# Changing a minibinder against a bacterial DUF3024 domain-containing protein

Target sequence: MAVYKGIYGHQRYVPCDMITRCYEPREEKVAFTEIETHKIRKLVGMLCQKRSPEHIRDKLRCEYRIQNQDVIIFEVRPQWNNPSEETWAPFAKLKFIRSKNHWRLFWQRADMKWHKYGPLDSSRSLEELVAEIDADTHGCFFG

Starting binder: DLFERILRYLIEHNPEIQYYYKKGDYEIVYRLAKREIRFMRQALLLLLAGAADAADDDDDDDDDDQ

Folding the sequences together gives this model.
Amino acid sequence: MAVYKGIYGHQRYVPCDMITRCYEPREEKVAFTEIETHKIRKLVGMLCQKRSPEHIRDKLRCEYRIQNQDVIIFEVRPQWNNPSEETWAPFAKLKFIRSKNHWRLFWQRADMKWHKYGPLDSSRSLEELVAEIDADTHGCFFG
Amino acid sequence: DLFERILRYLIEHNPEIQYYYKKGDYEIVYRLAKREIRFMRQALLLLLAGAADAADDDDDDDDDDQ
Repeated sequence: MAVYKGIYGHQRYVPCDMITRCYEPREEKVAFTEIETHKIRKLVGMLCQKRSPEHIRDKLRCEYRIQNQDVIIFEVRPQWNNPSEETWAPFAKLKFIRSKNHWRLFWQRADMKWHKYGPLDSSRSLEELVAEIDADTHGCFFG
Repeated sequence: DLFERILRYLIEHNPEIQYYYKKGDYEIVYRLAKREIRFMRQALLLLLAGAADAADDDDDDDDDDQ
């Protein structure tokens, strides 16, 4: 039954209390400026909206959260055996390197670790990286 | 035919996929199955390479935040 899960049956979600405490942005204090946050909301938020079609949104949607200089994108689903709870499974990370004024793009592999996204691992343009995630030509983000 | 065999296996053995399959939510079944197949391929490739963790994470170059 769970034989193939033994290799990659590691925890693939972030605990709910961690989401609330660590990933919920506050209007008063965010590592990014208001201008930067607006740009993130516009680009990454639009990606998440596009990838959360209304007809399946109650069963599968895309959300993002900001943590310091990271923007983390999650697949969100209700728990099938406990629908009052949700599973937040991270799959993409955008990290802003302020000293170099560029963004780095990571994806999560089956080992549950962040790996550089080889085809386009960095860009000064957040728009370019968001477009790369959306295109998903290598099946690394949406599958 | 291989995808179909794996999908049938997942429907029989993955409780979440099975749940959605029984409800008739086949788009969700398909999306979840694609993700499971991707992870299975990556896990297999890691085993065949003999490196459980070949490059842990080299994005930890010297960021200058404290």

All structures and binding effects described here were predicted by computer, not measured.

## H to Y at position 13, Q to D at 42, A to E at 51

Q42, in the binder's second helix, lay against the target's W107 and R109 and hydrogen bonded to the backbone of A110. Binder residues H13 and A51, in the first and third helices, had no steady contacts.

The variant ranked far higher and became the best design so far. D42 kept the glutamine's contacts and added a salt bridge to target R109, while the other two positions stayed out of contact. The new charge pair was the likeliest cause, although the three changes were not separated.

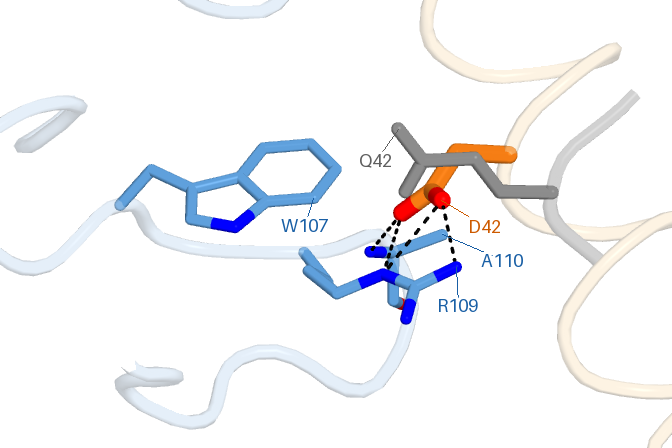
Q to D at position 42 beside target W107, R109 and A110, with the old side chain gray, the new one orange and target residues blue. The close-ups each come from a single predicted structure, whose polar contacts are dashed; the text goes by what most predictions agree on, which may be fewer bonds.

## R to L at position 31, R to K at 38, D to K at 63

In the second helix, R31 touched target I56 and L60, while R38 touched target C140 and G143 and hydrogen bonded to the backbone of C140 and F141. D63, in the binder's acidic tail, grazed target I97.

Predicted affinity rose, and all three changes were kept. L31 rested on target L60, K38 lay against target C140, F141 and G143, and K63 was free. Leucine plausibly suited its hydrophobic neighbor better than arginine had, though the lysines may have contributed.

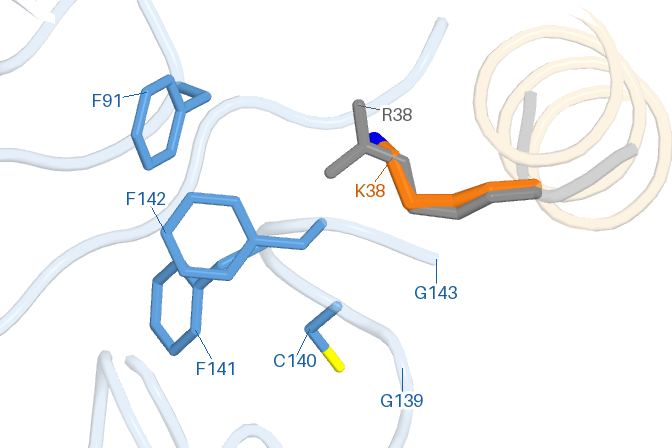
R to K at position 38, with target F91 and G139 through G143.

## E to F at position 27, D to R at 60

E27, in the second helix, hydrogen bonded to target H55 and touched I56. The tail's D60 brushed target R104.

The ranking hardly moved, so neither change was kept. F27 retained only the contact with target I56, and R60 had no steady partner. The hydrogen bond appeared dispensable, or its loss was offset.

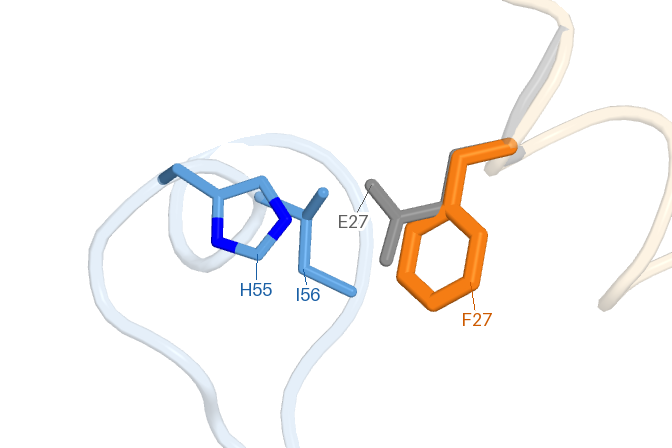
E to F at position 27, with target H55 and I56.

## Y to I at position 20, D to L at 57

Y20, in the first helix, leaned on target K59. The tail's D57 formed a salt bridge with target K93 and touched F106 and W114.

This variant ranked level with the best design so far and was set aside. I20 lost contact, and in a shifted pose L57 met target K113 and H115 while binder D56 paired with target K116. The tail seemed able to trade one set of partners for another.

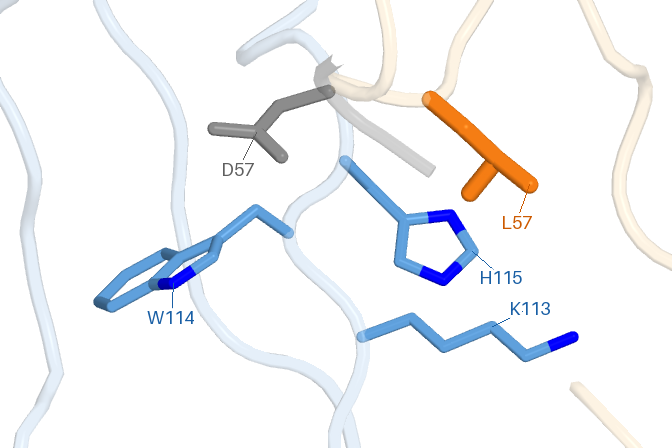
D to L at position 57 near target K113, W114 and H115, with the old binder laid onto the new pose.

## E to D at position 16, E to F at 27, F to S at 39

E16, in the first helix, formed a salt bridge with target R77 and touched W80. In the second, E27 contacted target H55 and I56, and F39 contacted target R12 and A110.

The predicted effect was negative, and the changes were dropped. D16 kept the salt bridge but lost target W80, F27 lost target H55, and S39 only skimmed target A110. Since F27 had been tolerated earlier, the shorter side chains at 16 and 39 were the stronger suspects.

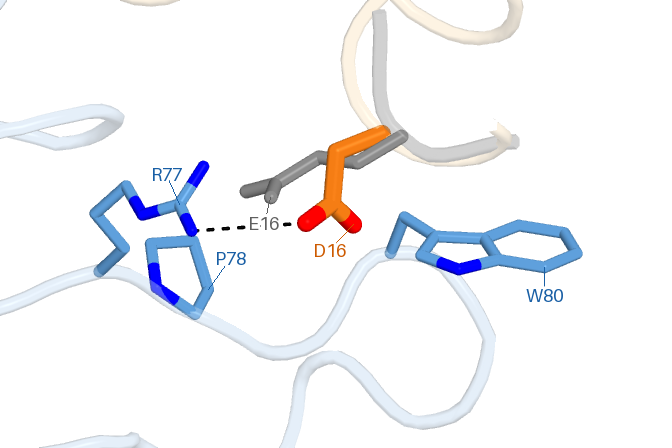
E to D at position 16, with target R77, P78 and W80.

## D to L at position 42, D to M at 57, D to Q at 62

Binder D42 engaged target W107, R109 and A110, and binder D57 engaged target K93, F106 and W114. The tail's D62 had no steady contact.

The variant was a far poorer predicted binder and was discarded. L42 touched only target W107, the pose shifted, M57 met target K113 and H115, and Q62 stayed free. A similar move at 57 had been harmless, which pointed to position 42, where a leucine side chain could form neither the salt bridge nor the hydrogen bond.

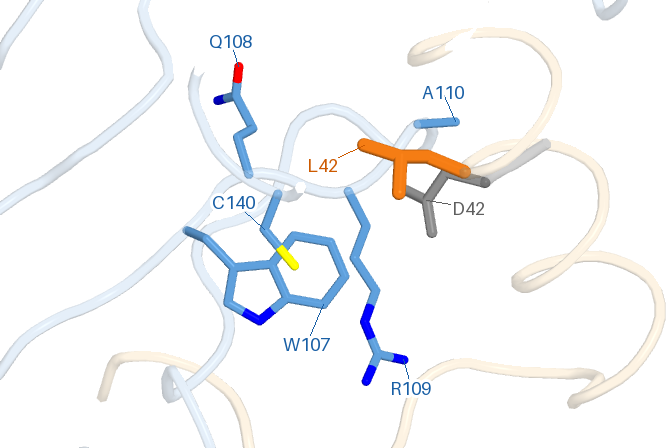
D to L at position 42, with target W107 through A110 and C140.

## Y to M at position 19, F to L at 39, D to E at 64

Y19, in the first helix, rested on target W80, and binder F39 on target R12 and A110. The tail's D64 grazed target K100 and R104.

Predicted affinity held steady, and the best design so far stood. M19 still covered target W80, L39 made only glancing contacts, and E64 made none. New salt bridges from binder D58 to target K93 and K95 may have compensated, or the two rings were simply not essential.

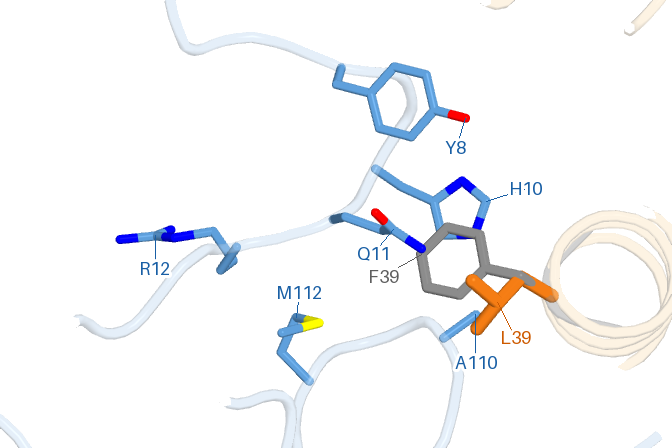
F to L at position 39, with target Y8, H10, R12, A110 and M112.

## E to K at position 16, E to S at 36, D to K at 60

Binder E16 and E36, one on each of the first two helices, formed salt bridges with target R77 and R12, respectively. Binder D60 lay at the edge of target R104.

The variant ranked lower and was not kept. Both bridges disappeared, and S36 and K60 had no steady partners. K16 hydrogen bonded to the backbone of target P78 but put a positive charge beside R77, and that repulsion probably contributed to the decline.

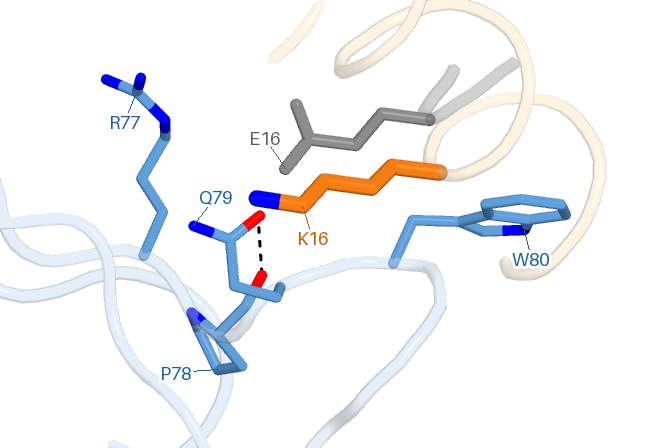
E to K at position 16, with target R77 through W80.

## I to V at position 28, K to Y at 38

I28, in the second helix, sat against target I56 and K59. Binder K38 lay along target C140, F141 and G143.

Predicted affinity fell, so both changes were dropped. V28 lost target I56, and binder L31 lost target L60. Y38 reached target W107 and hydrogen bonded to the backbone of H138. These gains apparently failed to repay the looser packing or the loss of a positive charge near the target's C-terminus.

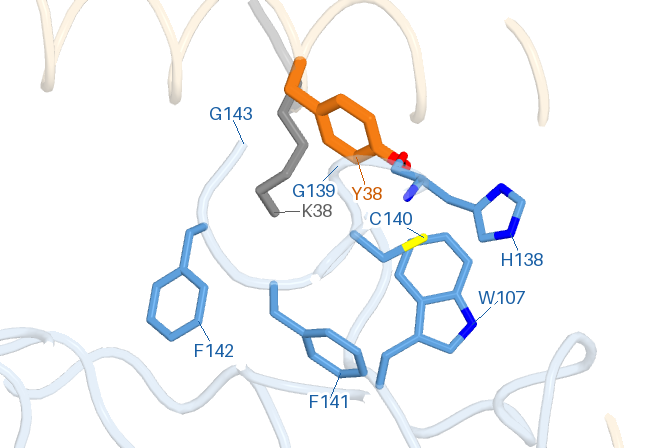
K to Y at position 38, with target W107 and H138 through G143.

## P to N at position 15, D to G at 57

P15, in the first helix, touched target W80. Binder D57 paired with target K93 and lay against F106 and W114.

This variant ranked better and became the best design so far. N15 still touched target W80, and G57 had no steady contact. In the shifted pose, binder Y9 reached target M112 and binder E12 hydrogen bonded to target W80, while salt bridges to target R12 and R104 were lost. Removing proline or adding glycine may have freed the backbone to settle more favorably.

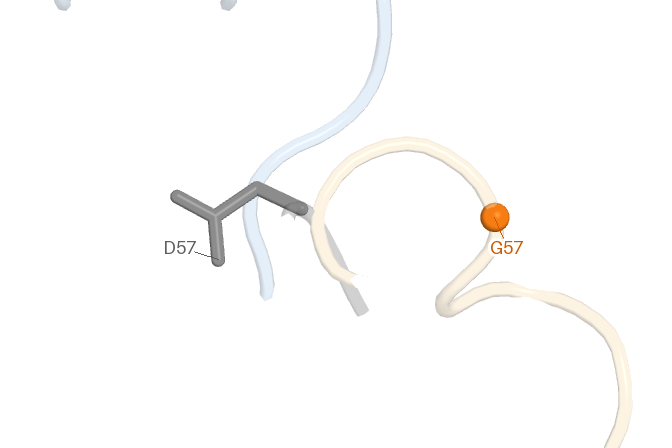
D to G at position 57, with the old binder laid onto the new pose and no target residue close enough to draw.

## R to K at position 35, R to K at 41, L to A at 46

All three sat in the second helix. R35 formed a salt bridge with target E75 and hydrogen bonded to the backbone of F142. R41 bonded to the backbone of target G139, and L46 covered target R109, A110 and D111.

The predicted effect was strongly negative, and nothing was kept. The pose shifted, K35 held the salt bridge but lost target F142, and K41 and A46 lost contact. Preserving charge was not enough, perhaps because lysine lacks arginine's spread of hydrogen bond donors, though the smaller residue at 46 could also have mattered.

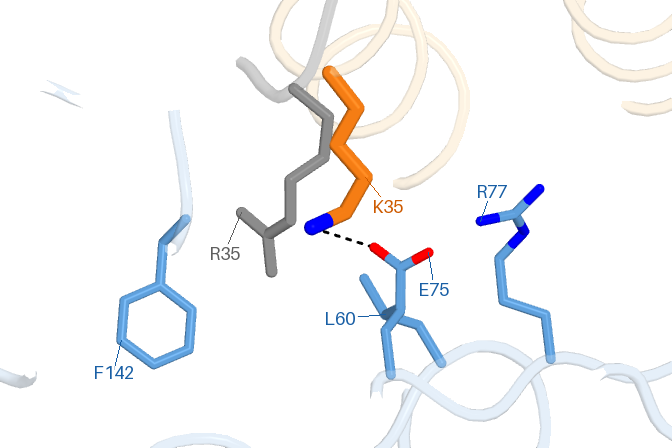
R to K at position 35, with target L60, E75, R77 and F142.

## I to L at position 28, F to I at 39, D to Q at 42

Binder I28 touched target I56 and K59, F39 touched target A110 and M112, and D42 paired with target R109.

The variant ranked far worse and was discarded. L28 added a contact with target L60, I39 scarcely reached target A110, and Q42 kept the packing and hydrogen bond without the salt bridge. This mirrored the earlier gain with aspartate and suggested that its charge mattered, although the other changes may have added to the loss.

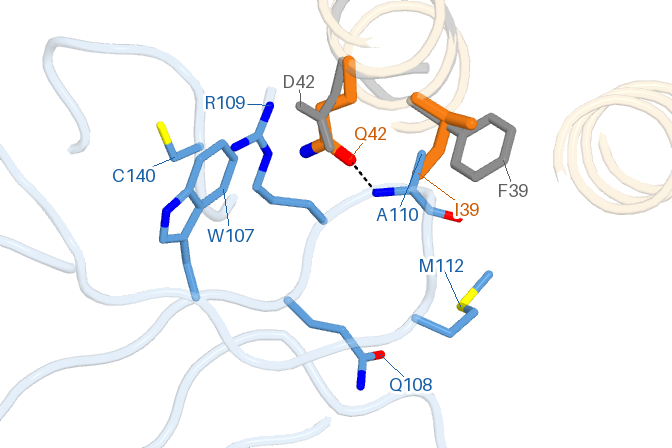
D to Q at position 42 and F to I at 39, with target W107 through A110, M112 and C140.

## E to D at position 16, K to Y at 38

Binder E16 contacted target R77 and W80. Binder K38 touched target G139, C140 and G143 and hydrogen bonded to the backbone of F141.

The result was a poorer predicted binder, which was set aside. D16 kept its salt bridge and hydrogen bonded to target W80, while Y38 lost target C140 and F141. Each change had already appeared in a lower-ranking variant, but never alone, so either could have been responsible.

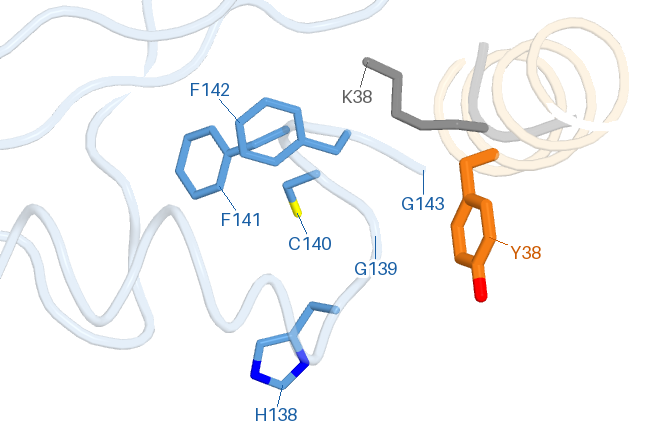
K to Y at position 38, with target H138 through G143.

## D to Y at position 42, L to A at 46

Binder D42 and L46, a helical turn apart, together covered target W107, R109, A110 and D111.

The variant ranked lower, and both changes were dropped. Y42 touched target W107 and C140 and hydrogen bonded to the backbone of H138, while A46 had no steady contact. Neither position held target R109 or A110 any longer, which probably outweighed the new bond.

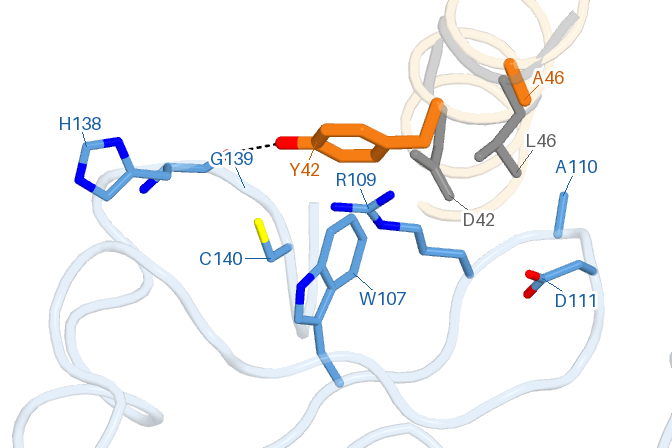
D to Y at position 42 and L to A at 46, with target W107, R109 through D111 and H138 through C140.

## L to A at position 32, K to V at 34

In the second helix, L32 pressed against target R77, and K34 hydrogen bonded to the backbone of G143, the target's last residue.

Predicted affinity fell, leaving the best design so far in place. A32 hardly reached target R77, and V34 touched target G143 without bonding to it. Lost bulk at 32, the lost amine at 34, or both likely explained the drop.

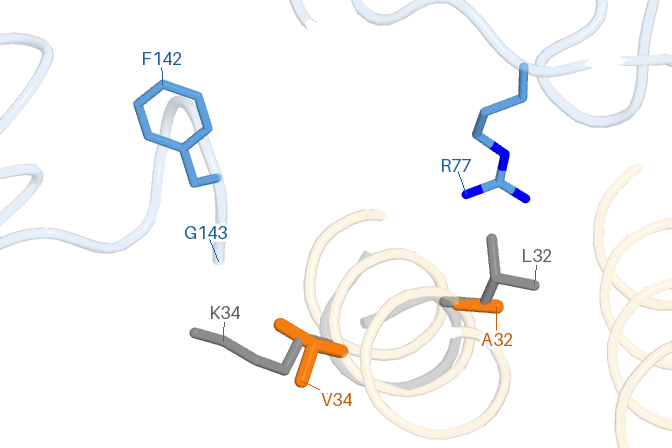
K to V at position 34 and L to A at 32, with target R77, F142 and G143.

## K to I at position 38, F to R at 39, D to R at 42

Binder K38 lay along the target's C-terminal loop, F39 touched target A110 and M112, and D42 paired with target R109.

This variant ranked far lower and was discarded. Its placement on the target was too uncertain for contacts to explain the result. Repulsion between the new arginines and target R109 was one possibility.

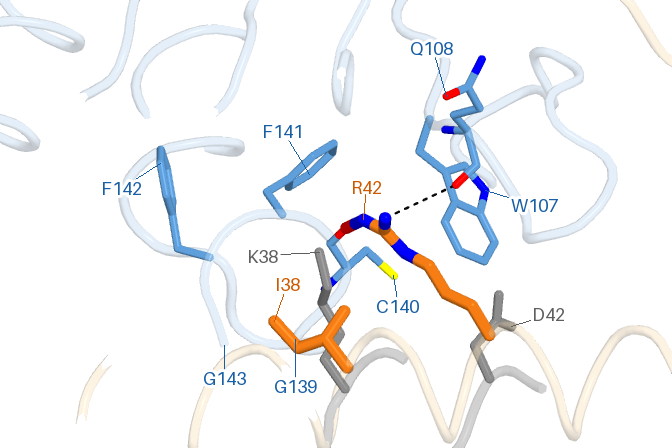
D to R at position 42 and K to I at 38, with target W107, Q108 and G139 through G143.

## K to R at position 38, D to H at 42

Binder K38 hydrogen bonded to the backbone of target F141, while D42 engaged target W107, R109 and A110.

Predicted affinity fell steeply, and neither change was kept. R38 preserved the backbone bond, but H42 touched only target W107 and C140. Losing the salt bridge was again the likely main cost, with a possible share from restoring arginine at 38.

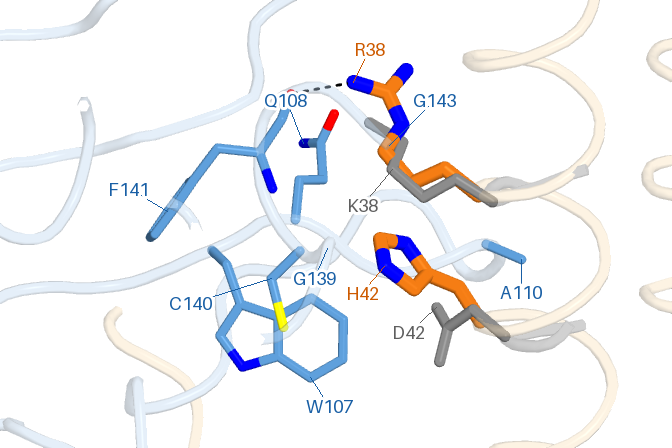
K to R at position 38 and D to H at 42, with target W107, A110, C140, F141 and G143.

## Y to W at position 20, A to E at 55, D to T at 65

Binder Y20 rested on target K59. A55, in the third helix, grazed target D111 and H115, and the tail's D65 touched target I97.

The predicted effect was neutral, so the changes were not adopted. The pose shifted, W20 stayed on target K59, E55 skimmed target K113 through K116, and T65 lost contact. These positions appeared tolerant.

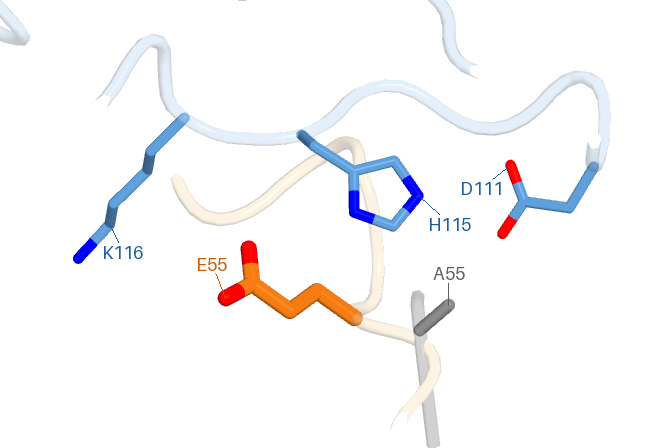
A to E at position 55, with target D111, H115 and K116.

## The final design and what the predictions favored

The best design overall was the variant that introduced N15 and G57, and it also carried Y13, L31, K38, D42, E51 and K63. It ranked far above the start, with a confidently predicted interface.

Final sequence: DLFERILRYLIEYNNEIQYYYKKGDYEIVYLLAKREIKFMRDALLLLLAGEADAADGDDDDDKDDQ

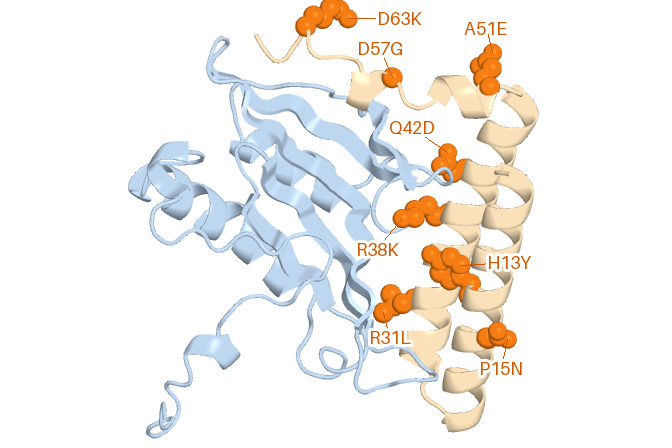
The whole final complex, with the target pale blue, the binder pale orange and side chains that differ from the start as orange spheres.

The predictions most consistently favored aspartate at binder position 42, paired with target R109 beside W107 and A110. Every variant that replaced it ranked lower, whether with leucine, glutamine, tyrosine, arginine or histidine, although other changes always came along.

Preferences elsewhere on the second helix were also inferred from combined changes. The predictions favored positively charged hydrogen bond donors facing the target's C-terminal loop: binder K34, R35, K38 and R41, with R35 also pairing with target E75. They favored hydrophobic bulk at binder I28, L31, L32 and L46, and phenylalanine or leucine at 39. On the first helix, they favored glutamate at 16, facing target R77 and W80.

The changes to avoid, on this evidence, were removing the acid at 42, shortening or reversing the acid at 16, placing tyrosine at 38 or valine at 34, swapping the arginines at 35 and 41 for lysine, and trimming the hydrophobic contacts to small side chains. Binder positions 19, 20 and 27 and much of the acidic tail left more room for variation.